Side chain changes in a minibinder for Helicobacter shikimate kinase

The target was shikimate kinase from Helicobacter, an enzyme of the pathway to the aromatic amino acids. The site was a surface of helices and loops with both hydrophobic and charged residues, and the 67-residue binder met it with two helices.

Target sequence: MMGIKSASTKDNIILIGFMGSGKSSIGEFLSRKISYDFIDSDKKISEITKLSISEIFHLYGEQYFRILEKDFITQYKNIKKHIIATGGGMPIFNDVRGMGKIFFLKADFEVLYHRICNTNTRPLLQNKQKTYEIFMQRQEKYHQSSDYIINANQSIEKITEDILKILNPSSDT

Starting binder: SEIEEDRKFLAEKSGEMKKLHRRIKRLEAKKNKSKKDKKLLKKYSRAFPITMDIWSSVKADLEELLQ

Folding the sequences together gives this model.
């Protein structure tokens, strides 16, 4: 399939950011507001393979999962009117530019860390200092991959409003 | 050393991922899941990609150091 005709390729909305930034929750809320379809990339990969992410990793390893991410990006570059929430690693290990308008949901490390810990994943993130170092490295990559930066220290409603203002700057004064 | 710290961190996260995988598999295999079981399955299923992505980042850092 060649690229789609020109007018609609850039109206897909891509949400990137560190884990806990609210990509899926914001993507679902936004999709209802603008009548776009919503895809969570990790969930879609699981649906296509019929395997959970942990099964993919256990059976085939990390490199295979990265191949599946690359295949997802290639396949979903040319769809229209979708909001795609990416897994946290997708923009780190792949080039996501060209998928659509890319919004980096940027939040403070402490906000993200508390959100992750509140899901009872605290034992899994015991090395807070190392996690912080990874967070700082990833912030640069997310920034470099994005078209827009959104303050994600806010409520889902306010974050959605900020995105909508960027999408339709003249529609509401 | 930074290499030794990264190797230890990777081993720890690998162990955590193995535990998560086993917990997910046990919960998925249950025929009649309680409300608590469904909450735990959702929690562990969300935690796994978080842990994997952290592991992947340190693995990439270690590979760079070993060049």
């Amino acid at each position: 399939m060649m690229g789609i005709k020109s007018a609609s390729t850039k109206d897909n909305i891509i949400l990137i950011g560190f884990m806990g930034s609210g990509k899926s929750s914001i993507g679902e809320f936004l999709s209802r507001k603008i009548s776009y379809d919503f895809i969570d990339s990790d969930k879609k990969i699981s649906e296509i393979t019929k395997l959970s992410i942990s099964e993919i990793f256990h059976l085939y390893g990390e490199q295979y999962f990265r191949i599946l991410e690359k295949d997802f990006i290639t396949q979903y570059k040319n769809i229209k009117k979708h909001i795609i929430a990416t897994g946290g690693g997708m923009p780190i290990f792949n080039d996501v530019r060209g998928m659509g308008k890319i919004f980096f949901l940027k939040a403070d490390f402490e906000v993200l860390y508390h959100r992750i810990c509140n899901t009872n994943t605290r034992p899994l993130l015991q090395n807070k200092q190392k996690t912080y170092e990874i967070f700082m490295q990833r912030q640069e990559k997310y920034h470099q991959s994005s078209d827009y930066i959104i303050n994600a220290n806010q409520s889902i409603e306010k974050i959605t409003e900020d995105i909508l203002k960027i999408l339709n700057p003249s529609s509401d004064t | 050393s930074e290499i030794e710290e990264d190797r230890k961190f990777l081993a720890e996260k690998s162990g955590e991922m193995k535990k998560l995988h086993r917990r997910i598999k046990r919960l998925e295999a249950k025929k009649n899941k309680s409300k608590k079981d469904k909450k735990l399955l959702k929690k562990y299923s969300r935690a796994f990609p978080i842990t994997m992505d952290i592991w992947s980042s340190v693995k990439a850092d270690l590979e760079e150091l070993l060049q």

All structures and effects described here came from computation, and none was measured. Each round mutated the binder's parent sequence, meaning the best design so far, and was compared with it.

1. F9W, E16F and E28L were made in helix 1. F9 had rested on target N127 and K130, E16 had grazed target P123 and L124, and E28 had sat near the like-charged target E55. Relative to the parent sequence, the set seemed to strongly disfavor predicted complex formation. No reliable binding geometry emerged, and no single mutation could be blamed.

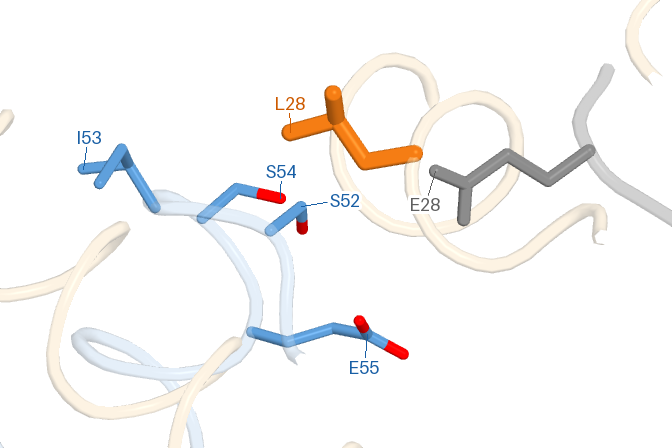
E28L overlaid on the parent pose near target S54 and E55, with the old side chain gray, the new one orange and target residues blue. These views use one predicted model apiece and draw its polar contacts as dashes; some don't hold up in repeat predictions, and the text doesn't count them.

2. K25M, K43M and K59R came together. K25 and K59 had formed salt bridges with target E55 and E62, respectively, and K43 had leaned on target N120. Afterward, predicted affinity was about the same, so the parent stayed. M25 and M43 still lay against their partners and R59 kept its salt bridge, suggesting that the one to E55 was dispensable in this combination.

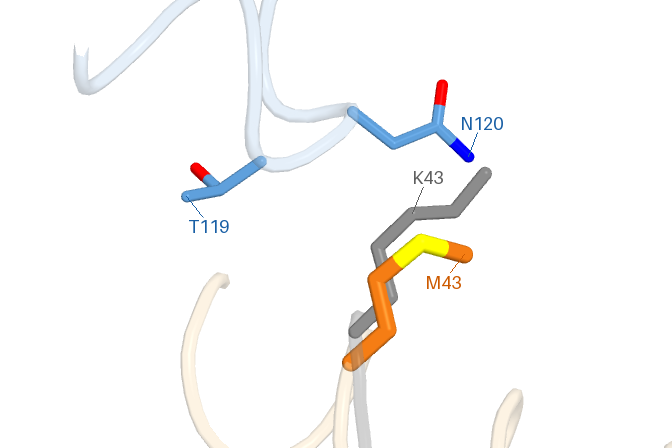
K43M beside target T119 and N120.

3. I50K replaced a helix 2 isoleucine that had packed against target M19. The outcome for predicted engagement was a large loss. The variant had no dependable pose, probably because a charged side chain was costly to bury against methionine.

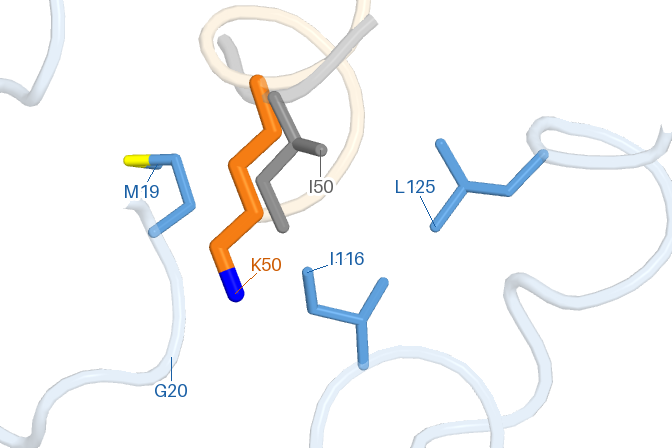
I50K overlaid on the parent pose near target M19 and I116.

4. F48M changed a helix 2 ring that had sat against target I53, S54 and F57. It seemed to strongly disfavor complex formation in the model. The binder could not be placed with confidence. Methionine is hydrophobic too, so the patch likely needed the broad, rigid face of phenylalanine.

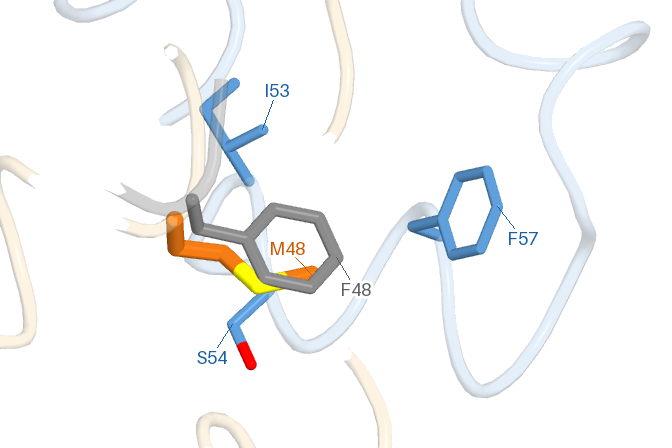
F48M with target I53, S54 and F57.

5. K25F replaced the lysine that had lain along target E55 and paired with its charge. After this mutation, predicted affinity was lower. F25 made no lasting contact with the target. Since methionine had been tolerated in round 2, the ring's failure to pack on E55 may have mattered more than the missing charge.

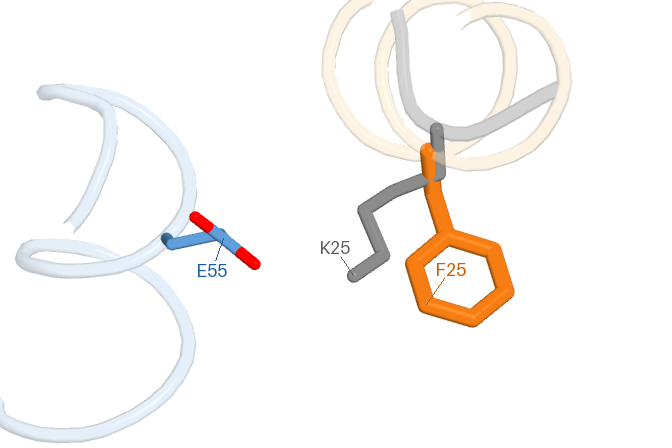
K25F near target E55.

6. S56Y changed a helix 2 serine that had hydrogen bonded to target E62 and R66 and touched target F93. The predicted result for engagement was a large loss. Y56 packed on E62 and F93, but the hydrogen bonds were gone. Tyrosine presumably held its hydroxyl too far out to replace that of serine.

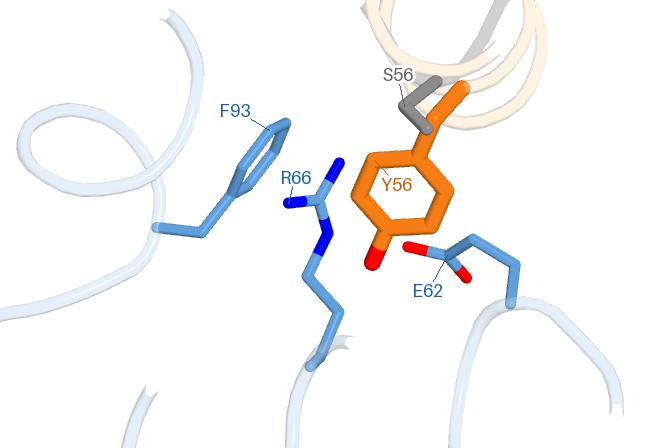
S56Y among target E62, R66 and F93.

7. K43E reversed the charge of the lysine resting on target N120. Relative to the parent sequence, it seemed to leave predicted complex formation essentially unaffected, and it was not kept. E43 only brushed N120. With methionine also tolerated in round 2, this position probably contributed little.

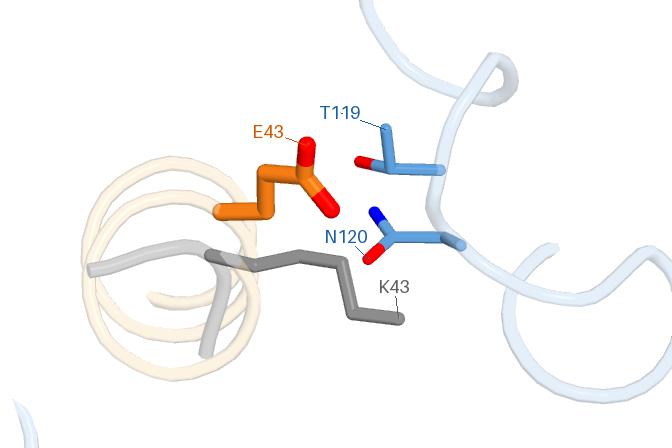
K43E beside target T119 and N120.

8. D61N altered a helix 2 aspartate that had hydrogen bonded to target Q137. Computed affinity was then about the same, and the parent stood. N61 had no persistent partner on the target, which suggested that the bond had been worth little.

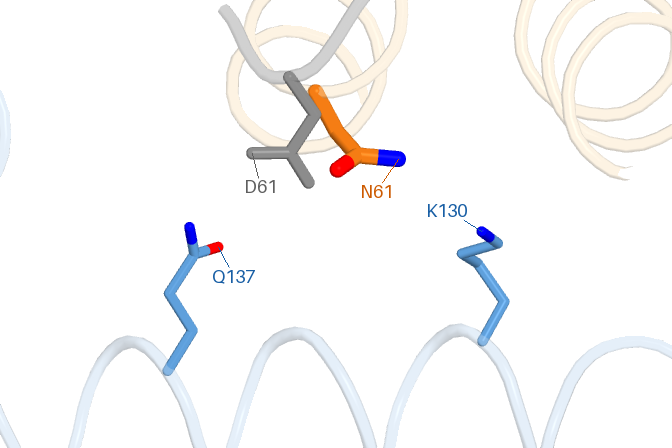
D61N near target K130 and Q137.

9. K59E replaced the lysine that had formed a salt bridge with target E62. The outcome for modelled engagement was a loss. E59 put a negative charge close to E62, likely turning attraction into repulsion, whereas arginine had preserved the pairing in round 2.

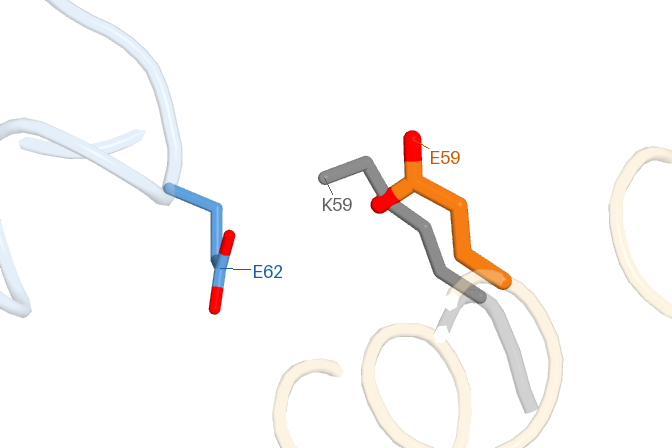
K59E next to target E62.

10. M52L changed a helix 2 methionine nestled against target I53, F57 and F65. It seemed to leave predicted complex formation largely unchanged and was not carried forward. L52 kept F57 and F65 but lost I53, and binder E28 no longer sat close to target E55. Covering the aromatic residues may have been enough.

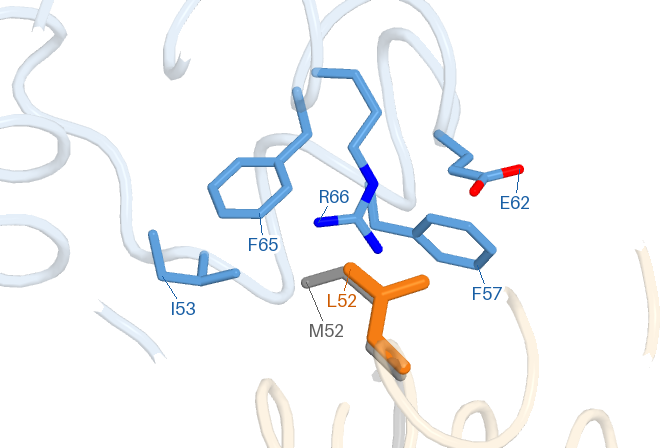
M52L with target I53, F57 and F65.

11. P49I replaced a helix 2 proline that had only skimmed target D42 and I53. After it, predicted affinity was higher, and the variant became the parent sequence. I49 packed against both residues, so the larger side chain probably filled space that proline had left open. Restoring a backbone NH may also have steadied the helix.

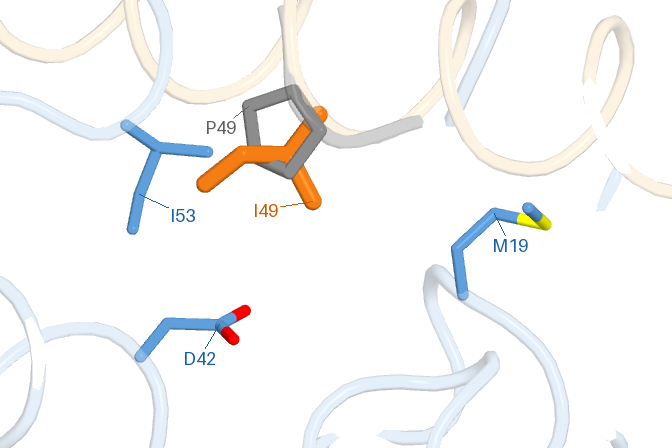
P49I beside target D42 and I53.

12. Y44F, D53N and D61M were combined in helix 2. Y44 had made no consistent target contact, and D61 had bonded to target Q137. D53 had formed salt bridges with target R66 and R138 and a hydrogen bond to the backbone of target G89. The outcome for predicted engagement was a loss. F44 stayed clear of the target and M61 packed on Q137. N53 still hydrogen bonded to R66 but lost the salt bridges and the G89 bond, making its missing charge a plausible, though unisolated, cause.

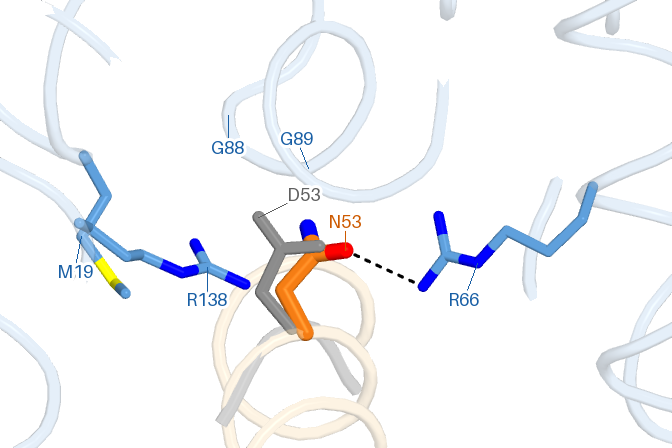
D53N among target R66, G89 and R138.

13. E16F, T51W and I54D came together. E16 had rested on target P123, T51 had grazed target L124, and I54 had packed against target M19 and I134. Relative to the parent sequence, the set seemed to strongly disfavor modelled complex formation. No trustworthy pose was found. A carboxylate between hydrophobic residues was a likely problem, although either new ring could also have crowded the interface.

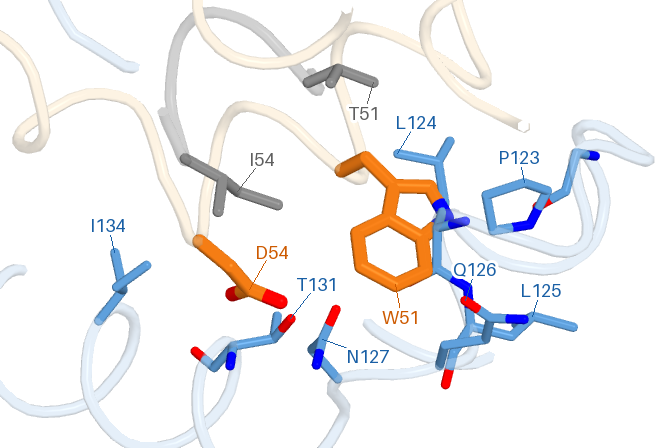
I54D and T51W overlaid on the parent pose near target L124 and I134.

14. M52F returned to the methionine against target I53, F57 and F65. Predicted affinity afterward was about the same, so the parent was retained. F52 touched target F57, E62 and F65 but not I53, while binder I49 lost contact with target D42. As with leucine, hydrophobic bulk seemed to matter more than exact shape.

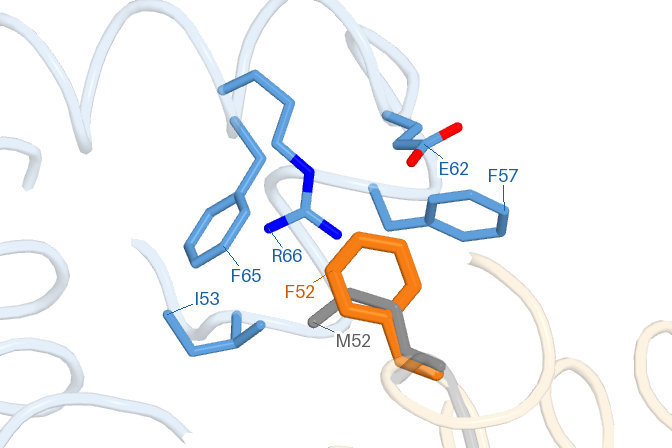
M52F with target F57, E62 and F65.

15. E16A, I50V and K59D changed residues that had met target P123, M19 and E62, respectively. The result for predicted engagement was a loss. A16 and D59 had no stable target contacts, V50 still packed on M19, and binder K13 gained a hydrogen bond to the backbone of target L124. Losing the E62 salt bridge would fit round 9, but the other mutations may have contributed.

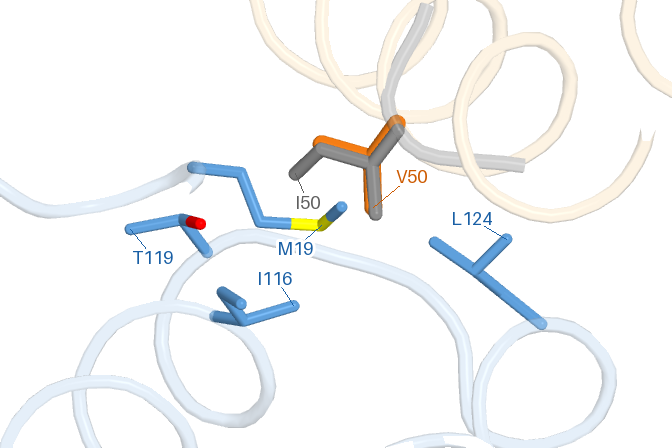
I50V near target M19 and I116.

16. H21Y, K25H and D53H were combined. H21 had hydrogen bonded to target S54 and packed on S54, E55 and H58. K25 had paired with target E55, and D53 with target R66, R138 and the G89 backbone. The set seemed to strongly disfavor predicted complex formation. Y21 kept the packing without the hydrogen bond, H25 hardly reached E55, and H53 kept only a backbone bond to R138. Binder K13 and I49 also lost their contacts with target P123 and D42, respectively. The combined loss of polar pairings was the likely cause.

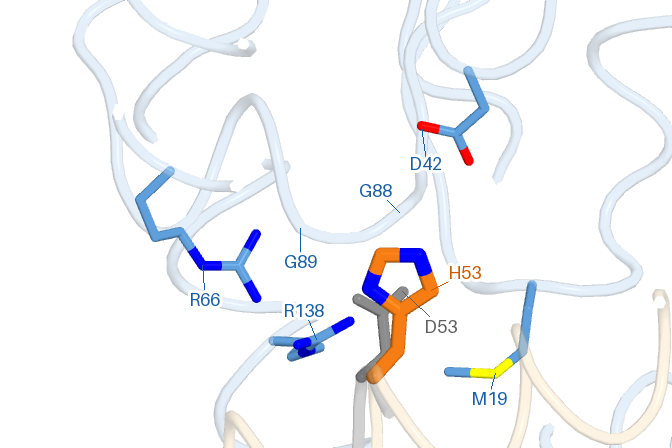
D53H among target R66, G89 and R138.

17. E12K, I54L and S57M came together. E12 had just brushed target N127, I54 had packed on target M19 and I134, and S57 had touched I134 and hydrogen bonded to target R138. After these mutations, predicted affinity was higher, and all three entered the parent sequence. K12 hydrogen bonded to target Q126, L54 kept M19 and I134, and M57 reached target M19, I92, F93, I134 and R138. Elsewhere, binder F9 gained contact with I134 and binder D61 traded Q137 for a salt bridge with R138, while binder K13 and D53 lost hydrogen bonds involving backbone atoms. Filling the hydrophobic space around position 57 was an attractive explanation, but no variant isolated it.

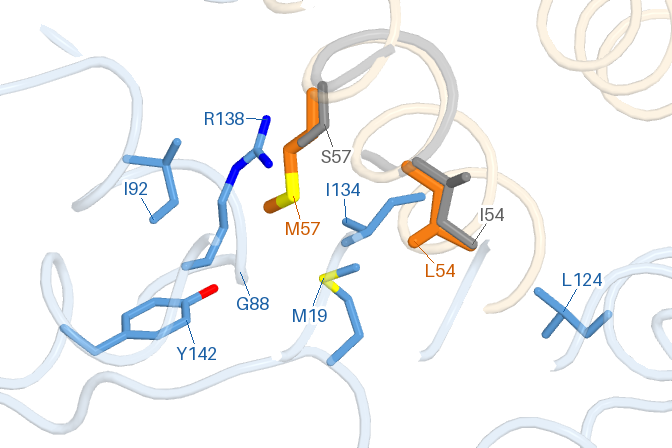
S57M and I54L with target M19, I92, I134 and R138.

18. L54V shortened the leucine lying against target M19 and I134. The outcome for computed engagement was a loss. V54 scarcely reached either residue, and binder F9, K43 and D53 lost contacts with target I134, T119 and the G89 backbone, respectively. Valine was probably too short for a gap that isoleucine and leucine had both filled.

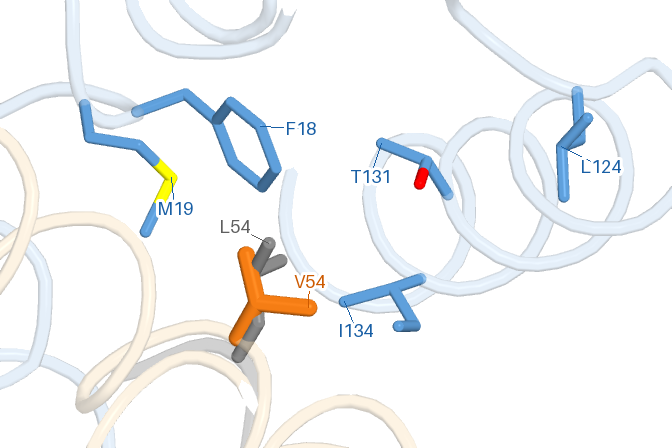
L54V near target M19 and I134.

19. D6V, D53G and L54R were combined. D6 had formed a salt bridge with target K130. D53 had touched target M19, paired with R66 and bonded to the G88 and G89 backbone, while L54 had packed on target M19 and I134. Relative to the parent sequence, the set seemed to strongly disfavor predicted complex formation. No credible pose remained. Lost salt bridges, a helix-weakening glycine and a charge in a hydrophobic spot could each have contributed.

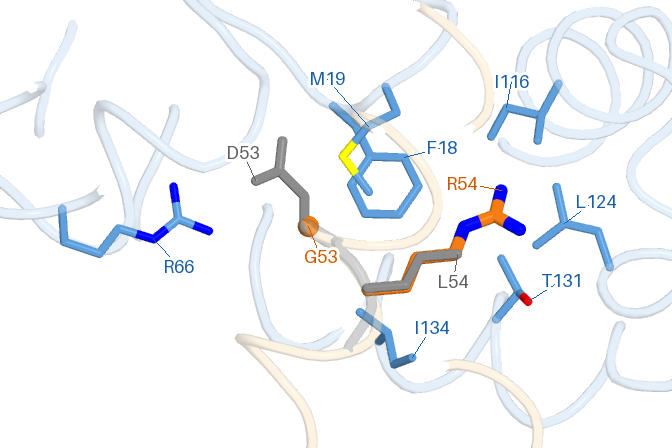
D53G and L54R overlaid on the parent pose near target M19, R66 and I134.

The best design was that of round 17, carrying E12K, P49I, I54L and S57M. It was predicted to bind far better than the starting binder, with a confidently modelled interface.

Final binder: SEIEEDRKFLAKKSGEMKKLHRRIKRLEAKKNKSKKDKKLLKKYSRAFIITMDLWSMVKADLEELLQ

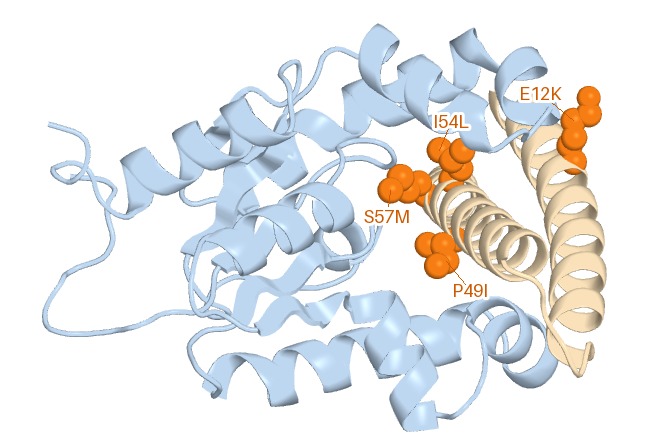
The final complex, with the target pale blue, the binder pale orange and side chains that differ from the start as orange spheres.

The predictions favored a helix 2 that filled the target's hydrophobic patches. That meant phenylalanine at binder position 48, isoleucine at 49 and a sizable nonpolar residue at 52, around target I53, F57 and F65. Against target M19 and I134, they favored isoleucine at 50, leucine or isoleucine at 54 and, on evidence from a combined change, methionine at 57.

Among the polar positions, they favored a small serine at binder 56 for target E62 and R66, and a positive charge at 59 for E62. Aspartate at 53 also looked important for target R66 and the glycine loop, though it was never changed alone. Binder positions 43 and 61 appeared tolerant in the rounds that tested them singly. The changes to avoid, by these predictions, were a charge at 50 and probably 54, valine at 54, methionine at 48, an acid at 59, and a large ring at 25 or 56.